# Side-chain swaps in a minibinder against GreA

The starting design was a 70-residue helical minibinder set against transcription elongation factor GreA from Terrabacteria group bacterium ANGP1. All structures and binding effects were computed, not measured.

Target: MTQQGRDQLEAELRHLRSTKRREVALRIKRAAELGDRSENSEYEDAKNEQAFVEGRIQELDLLLRNVQVIDEPGRGRSEVVTIGHTVHLIDTTTKEPMVYTIVGPVEASPSEGRISHLSPVGAALLGRAVGDTIRVAVPAGTLELRVSRIT

Starting design: SDEEKLRRFQRLIRRFIFPALEEIIRSGADPEVIREFHRLLRDINLAPPSEWEEAFRKQMEFIERWRRSR

In silico complex, binder last:
Amino acid sequence: MTQQGRDQLEAELRHLRSTKRREVALRIKRAAELGDRSENSEYEDAKNEQAFVEGRIQELDLLLRNVQVIDEPGRGRSEVVTIGHTVHLIDTTTKEPMVYTIVGPVEASPSEGRISHLSPVGAALLGRAVGDTIRVAVPAGTLELRVSRIT
Amino acid sequence: SDEEKLRRFQRLIRRFIFPALEEIIRSGADPEVIREFHRLLRDINLAPPSEWEEAFRKQMEFIERWRRSR
């Protein structure tokens, strides 16, 4: 990644952390504090925006950290799971292979292989590399998954 | 909190979903019924916390439909 590209990502991250994150948190708080019928759609809209903002922050955070790893001699890993990636997984307990694309909440459809970055599994996969194993608590128990490929 | 919500849904699944699976298996139901049961359970596990109530409701509706049709 070029220095200009890195600088742009850092500027976006600063904006999201310092301004946008705070604005969305205030939207959610105000919607939750109102006690009338019109607040349901604003609350859901604010929660959706929060999810987008937090997901982008996490993605940028991981990209910026992993750029330094790529630039150092002797470091072999250059790619981690980010939003938009398709992740090939193996359940280490059942040996079942799984393939999921990490997406935003509106685009999520688990039966079509798209999982939200806000789901427990989606969130746990962000920033992982091929060969990593995650343990994630889900409503039906605990999953232990190994990342076999990122595309 | 999402941690408290996770624990609540884990209890609901143990109380209502797992016993229903045992019931379905003991009845000798078609493999297609068992496959759909597991598909709906995966949808719960793969959903964000904000969607767990709706996903759980869909699985309970499937179970109730199966109970009526047996």

The binder's helices gathered around target V138, P139 and A140. Binder Q10 hydrogen-bonded to the backbone of V138, and binder N45 to that of A140. Nearby, binder L46 lay against target Y100, P110, I115 and V121. Each mutant was built on the current lead and compared with it.

Mutant 1. With F to L at position 9 and L to I at position 41, the binder was expected to bind about as tightly. On helix 1, L9 rested against target P139, which F9 had only grazed. On helix 2, I41 drew back from target A140. These small changes may have cancelled, and the starting design remained the lead.

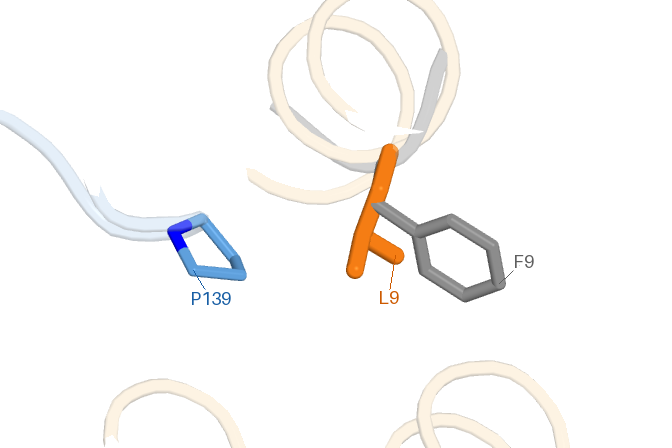
F to L at position 9 beside target P139, with the old side chain gray, the new one orange and target residues blue. Only one of the repeated predictions is pictured each time, with dashes for its possible hydrogen bonds; the description keeps to bonds found in a majority of the models.

Mutant 2. The variant with Q to V at position 10 and A to H at position 47 was a far weaker predicted binder. V10 still met target P139, but its nonpolar side chain could not hydrogen-bond to V138, a plausible cost. In the binder's loop, H47 traded faint contact with target S119 and P120 for contact with P110.

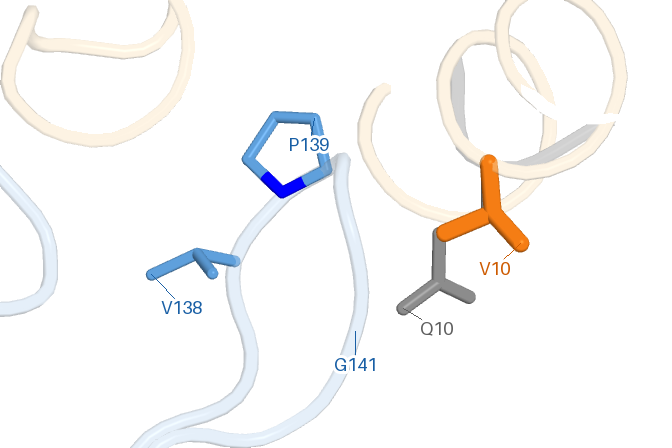
Q to V at position 10, with target V138, P139 and G141.

Mutant 3. Together, I to T at position 13, L to V at position 41 and A to N at position 47 were a predicted downgrade. The smaller T13 and V41 only skimmed the target's P139–A140 loop, and N47 made only glancing contacts. Binder F9 closed on target P139, apparently without compensating for the thinner nonpolar cover.

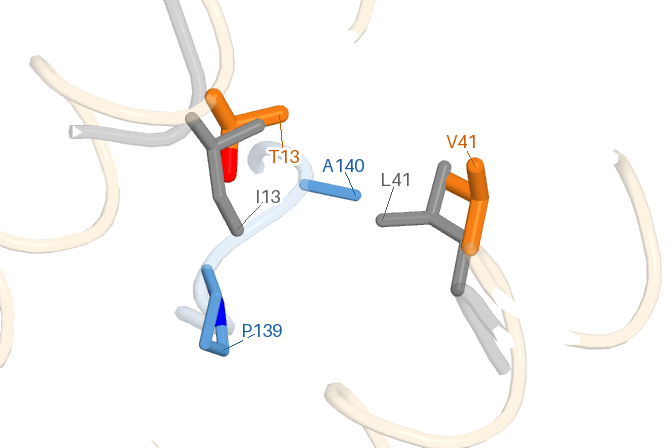
I to T at position 13 and L to V at position 41, with target P139 and A140.

Mutant 4. For A to V at position 47 with W to M at position 52, the prediction was looser binding. V47 made only faint contacts. On helix 3, M52 still reached target P120 and P139, but the binder shifted. A flexible chain may sit less well against prolines than a flat ring does.

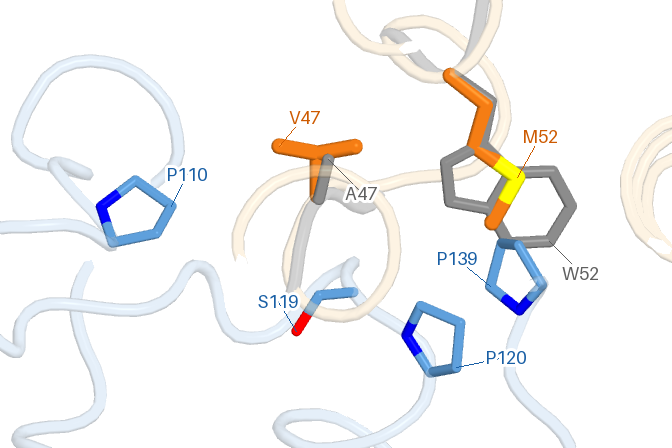
W to M at position 52 and A to V at position 47 near target P110, S119, P120 and P139, with the old binder laid onto the new pose.

Mutant 5. Under I to V at position 17 and L to A at position 46, the modelled interface became far weaker. The binder could not be placed reliably. Since I17 had no lasting target contact, the likelier cause was A46, too short to fill the hydrophobic patch around target Y100 and V121.

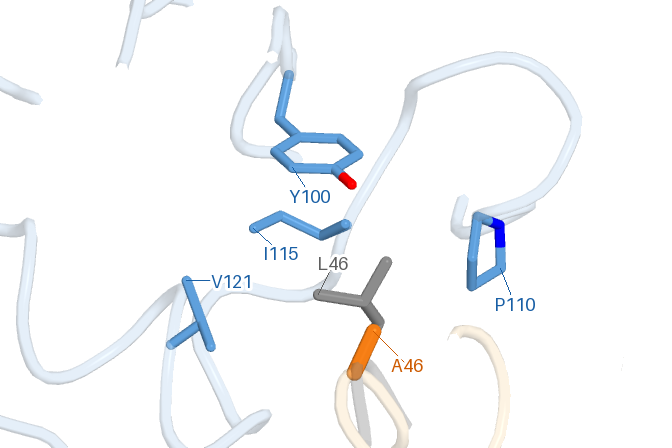
L to A at position 46, laid onto the earlier pose, with target Y100, P110, I115 and V121.

Mutant 6. With N to E at position 45 and A to E at position 47, the binder was expected to bind far less tightly. Its placement was uncertain. Glutamate lacks the side-chain hydrogen-bond donor that N45 could offer target A140, and two new charges at a largely nonpolar surface may have added to the cost.

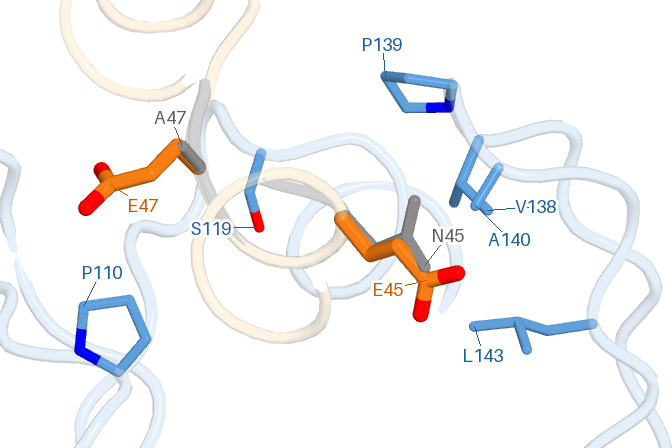
N to E at position 45 and A to E at position 47, with target P110, S119, V138 and A140.

Mutant 7. The variant with F to H at position 18 and L to K at position 46 was a much weaker predicted binder. No dependable pose emerged. F18 had leaned on target A140, but the larger cost was probably a lysine charge in the hydrophobic patch that L46 had filled.

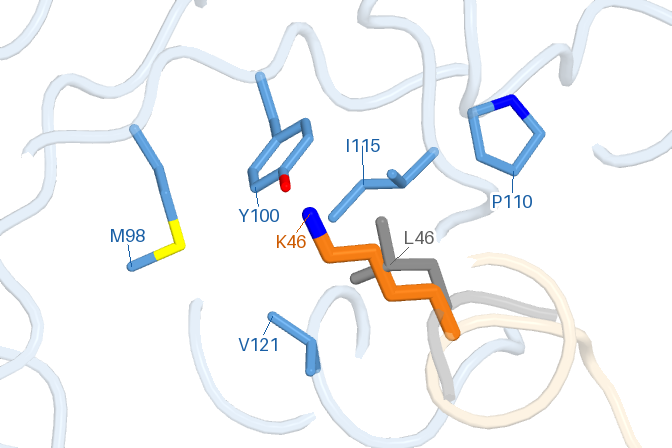
L to K at position 46, laid onto the earlier pose, with target M98, Y100, P110, I115 and V121.

Mutant 8. Combining Q to A at position 10 with A to Y at position 47 gave a predicted downgrade. A10 lost the hydrogen bond to target V138 and scarcely reached P139, while Y47 settled on target P110. As in mutant 2, the lost bond and the bulkier loop residue could not be separated.

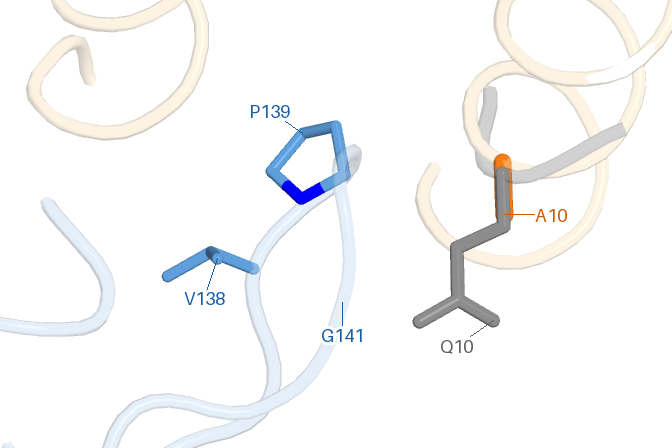
Q to A at position 10, with target V138, P139 and G141.

Mutant 9. For I to V at position 13 with R to I at position 39, predicted binding was on par with the current lead, which was kept. V13 preserved the nonpolar contact with target P139 and A140, and binder F9 moved onto P139. Position 39, on helix 2, lost only a marginal contact with target S111.

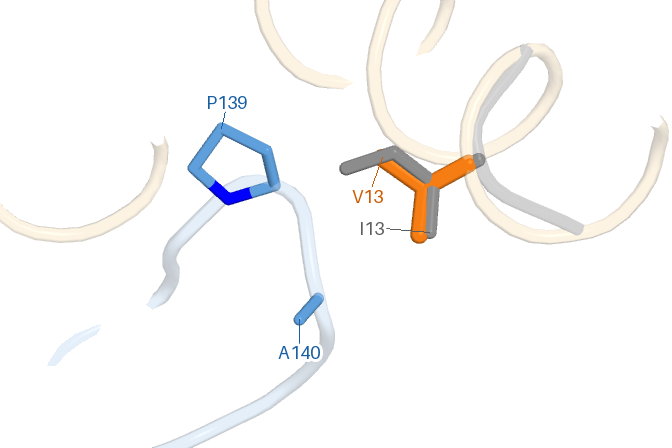
I to V at position 13 near target P139 and A140, with the old binder laid onto the new pose.

Mutant 10. Under L to I at position 6, N to I at position 45 and W to T at position 52, the modelled interface became much weaker. No trustworthy pose was found. All three original residues had bordered the target's A137–A140 stretch, so losing the N45 hydrogen bond, the W52 ring or the L6 fit could each have mattered.

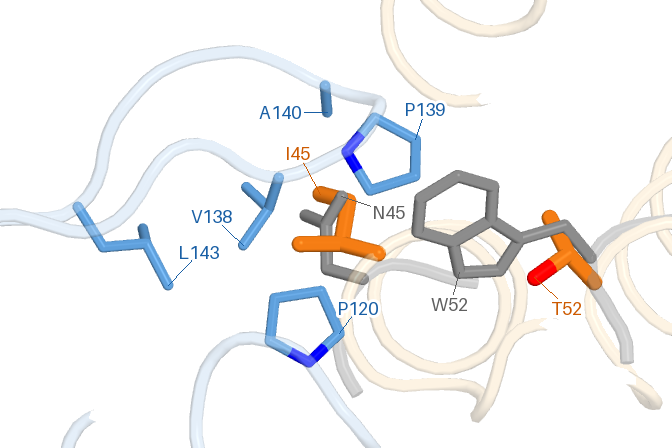
N to I at position 45 and W to T at position 52, laid onto the earlier pose, with target P120, V138, P139 and A140.

Mutant 11. With I to M at position 13 and L to H at position 41, the binder was expected to bind far less tightly. M13 retained contact with target P139 and A140, but H41 hardly met A140, and the pose moved. A longer chain and a polar ring may have fitted poorly around this small nonpolar loop.

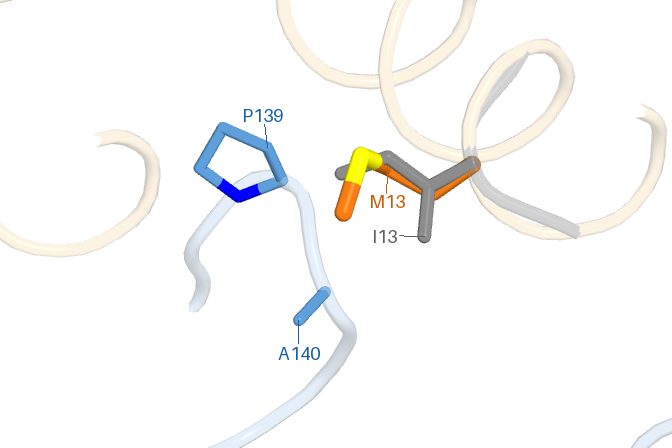
I to M at position 13 near target P139 and A140, with the old binder laid onto the new pose.

Mutant 12. The variant with F to A at position 9 and F to K at position 18 was a stronger predicted binder and became the current lead. A9 sat against target P139, perhaps because less bulk allowed a closer approach. However, K18 made no lasting contact and binder N45 lost its packing against target A140, so the contacts did not fully explain the gain.

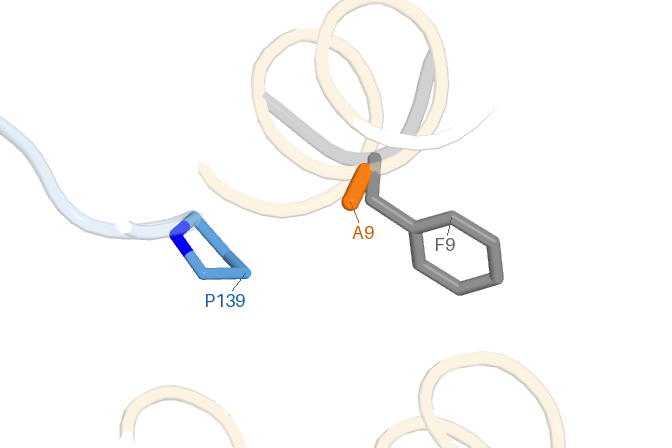
F to A at position 9 near target P139, with the old binder laid onto the new pose.

Mutant 13. Together, Q to N at position 10 and I to L at position 44 were predicted to be neutral, and were not kept. The shorter N10 hydrogen-bonded to the backbone of target P139 instead of V138, suggesting that either anchor could serve. L44, on helix 2, still met P139, although binder L41 lost contact with target A140.

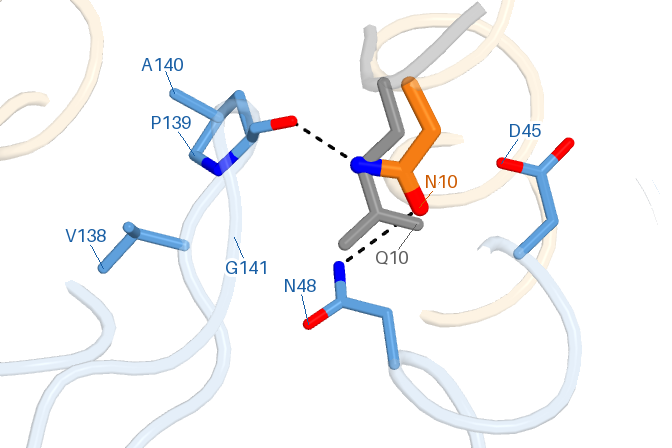
Q to N at position 10, with target V138, P139, A140 and G141.

Mutant 14. For L to M at position 41 with R to L at position 42, the prediction was looser binding. M41 only brushed target A140, and position 42 exchanged a faint contact with target Y100 for one with P110. Because L41 had loosened without a net cost in mutant 13, losing the arginine may also have mattered.

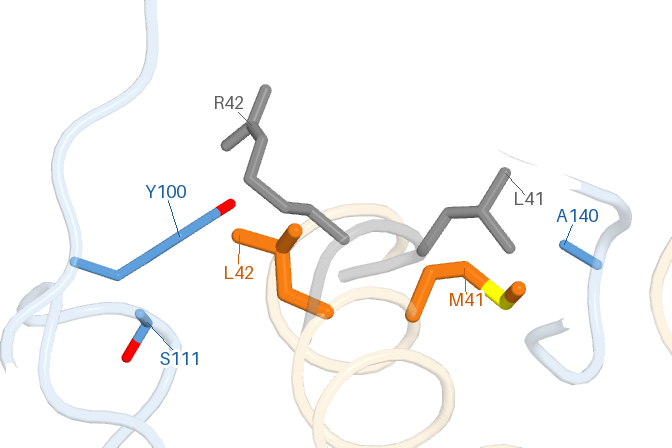
L to M at position 41 and R to L at position 42, with target Y100, S111 and A140.

Mutant 15. Under L to I at position 6 and P to Y at position 49, the modelled interface became far weaker. I6 kept target A137 but lost V138 and P139, although Y49 gained target P120 and binder N45 regained A140. Isoleucine's branching may have spoiled the fit, or removing proline may have unsettled the start of helix 3.

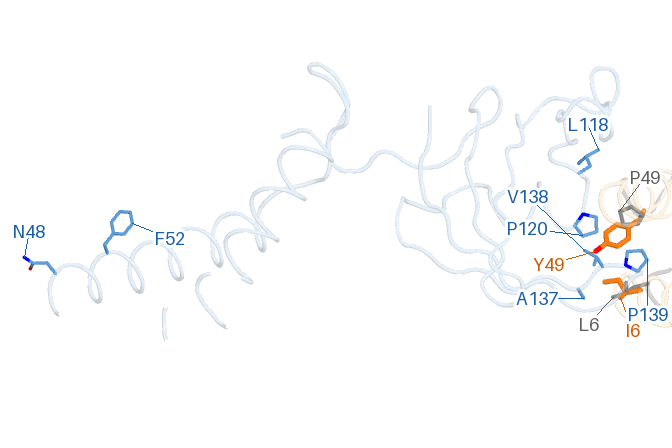
L to I at position 6 and P to Y at position 49, with target P120, A137, V138 and P139.

Mutant 16. With I to V at position 13 and P to A at position 48, the binder was expected to bind more tightly, and it became the current lead. V13 met target A140 as well as P139, while A48 kept target L118 but lost S119. V13 had been part of a neutral pair in mutant 9, so a more flexible binder loop may have contributed, though neither swap was isolated.

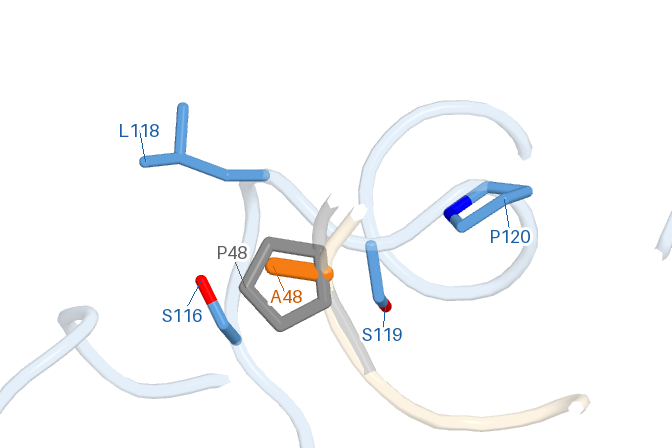
P to A at position 48, with target S116, L118, S119 and P120.

Mutant 17. The variant with D to N at position 43, L to M at position 46 and W to Y at position 52 was a stronger predicted binder and took the lead. Uncharged N43 settled against target P110 and S111. The longer, still hydrophobic M46 reached target M98 in place of I115, and Y52 kept a ring on P139 while leaving P120. Binder A48 and P49 gained target S119 and P120, respectively, so the benefit may have been shared.

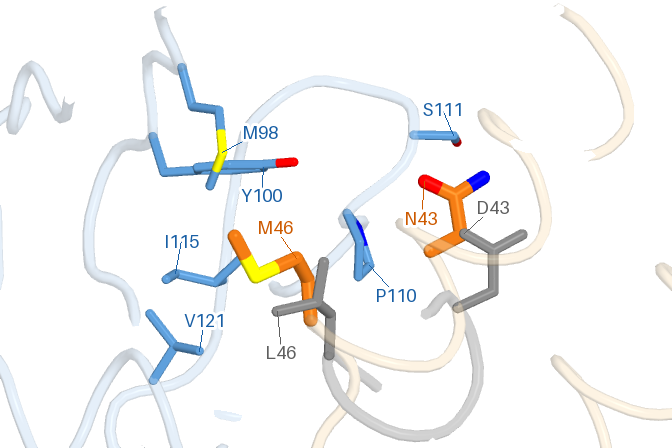
L to M at position 46 and D to N at position 43, with target M98, Y100, P110, S111 and V121.

Mutant 18. Combining N to D at position 43 with N to L at position 45 gave a large predicted downgrade. D43 hydrogen-bonded to the backbone of target S111 but left P110. L45 lay against target P139 and A140 without bonding to the backbone, and binder K18 and L41 lost their contacts with A140. Earlier leads had carried D43, making the loss of N45 the likelier cause.

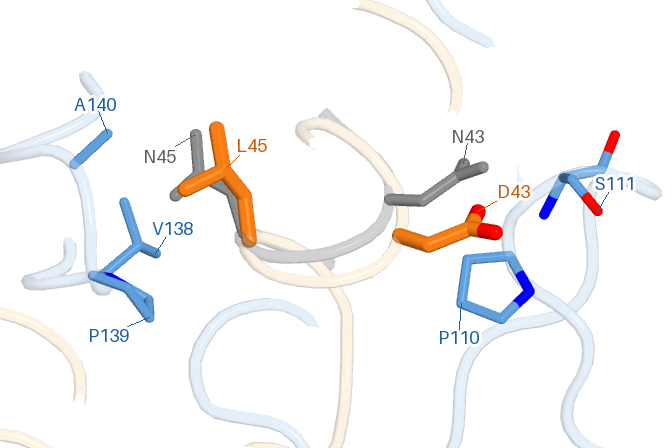
N to L at position 45 and N to D at position 43, with target P110, S111, V138, P139 and A140.

Mutant 17 was the best design overall, carrying the swaps of mutants 12, 16 and 17. It was predicted to bind far better than the start, with a confidently modelled interface. In that model, binder K18 hydrogen-bonded to the backbone of target A140, binder R42 formed a salt bridge with target E96, and binder E3 lay against target E49 and F52.

Final design: SDEEKLRRAQRLVRRFIKPALEEIIRSGADPEVIREFHRLLRNINMAAPSEYEEAFRKQMEFIERWRRSR

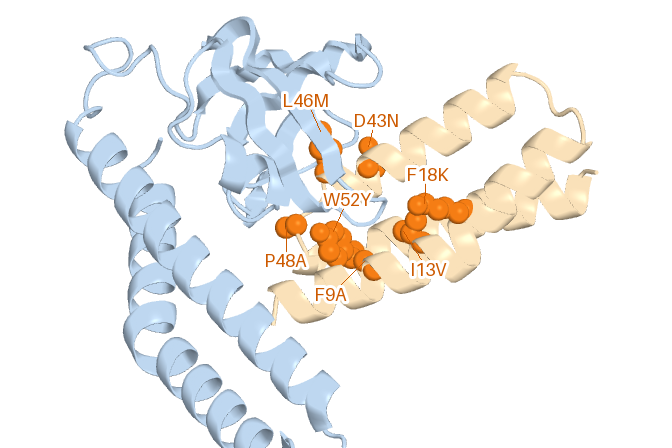
The final complex, with the target pale blue, the binder pale orange and side chains that differ from the start as orange spheres.

The predictions favored enclosing the target's V138–A140 stretch with nonpolar side chains while hydrogen-bonding to its backbone. On the binder, this meant an amide at position 10, asparagine at 45, leucine at 6, aliphatic residues at 13, 41 and 44, and an aromatic ring at 52. The patch around target Y100 and V121 favored leucine or methionine at binder position 46. Alanine at binder positions 9 and 48, lysine at 18 and asparagine at 43 accompanied predicted gains.

The predictions disfavored replacing binder N45, putting a small or charged residue at 46, removing the amide at 10, placing polar residues at 13 or 41, and enlarging A47. Every swap was made alongside others, so these preferences remain inferences.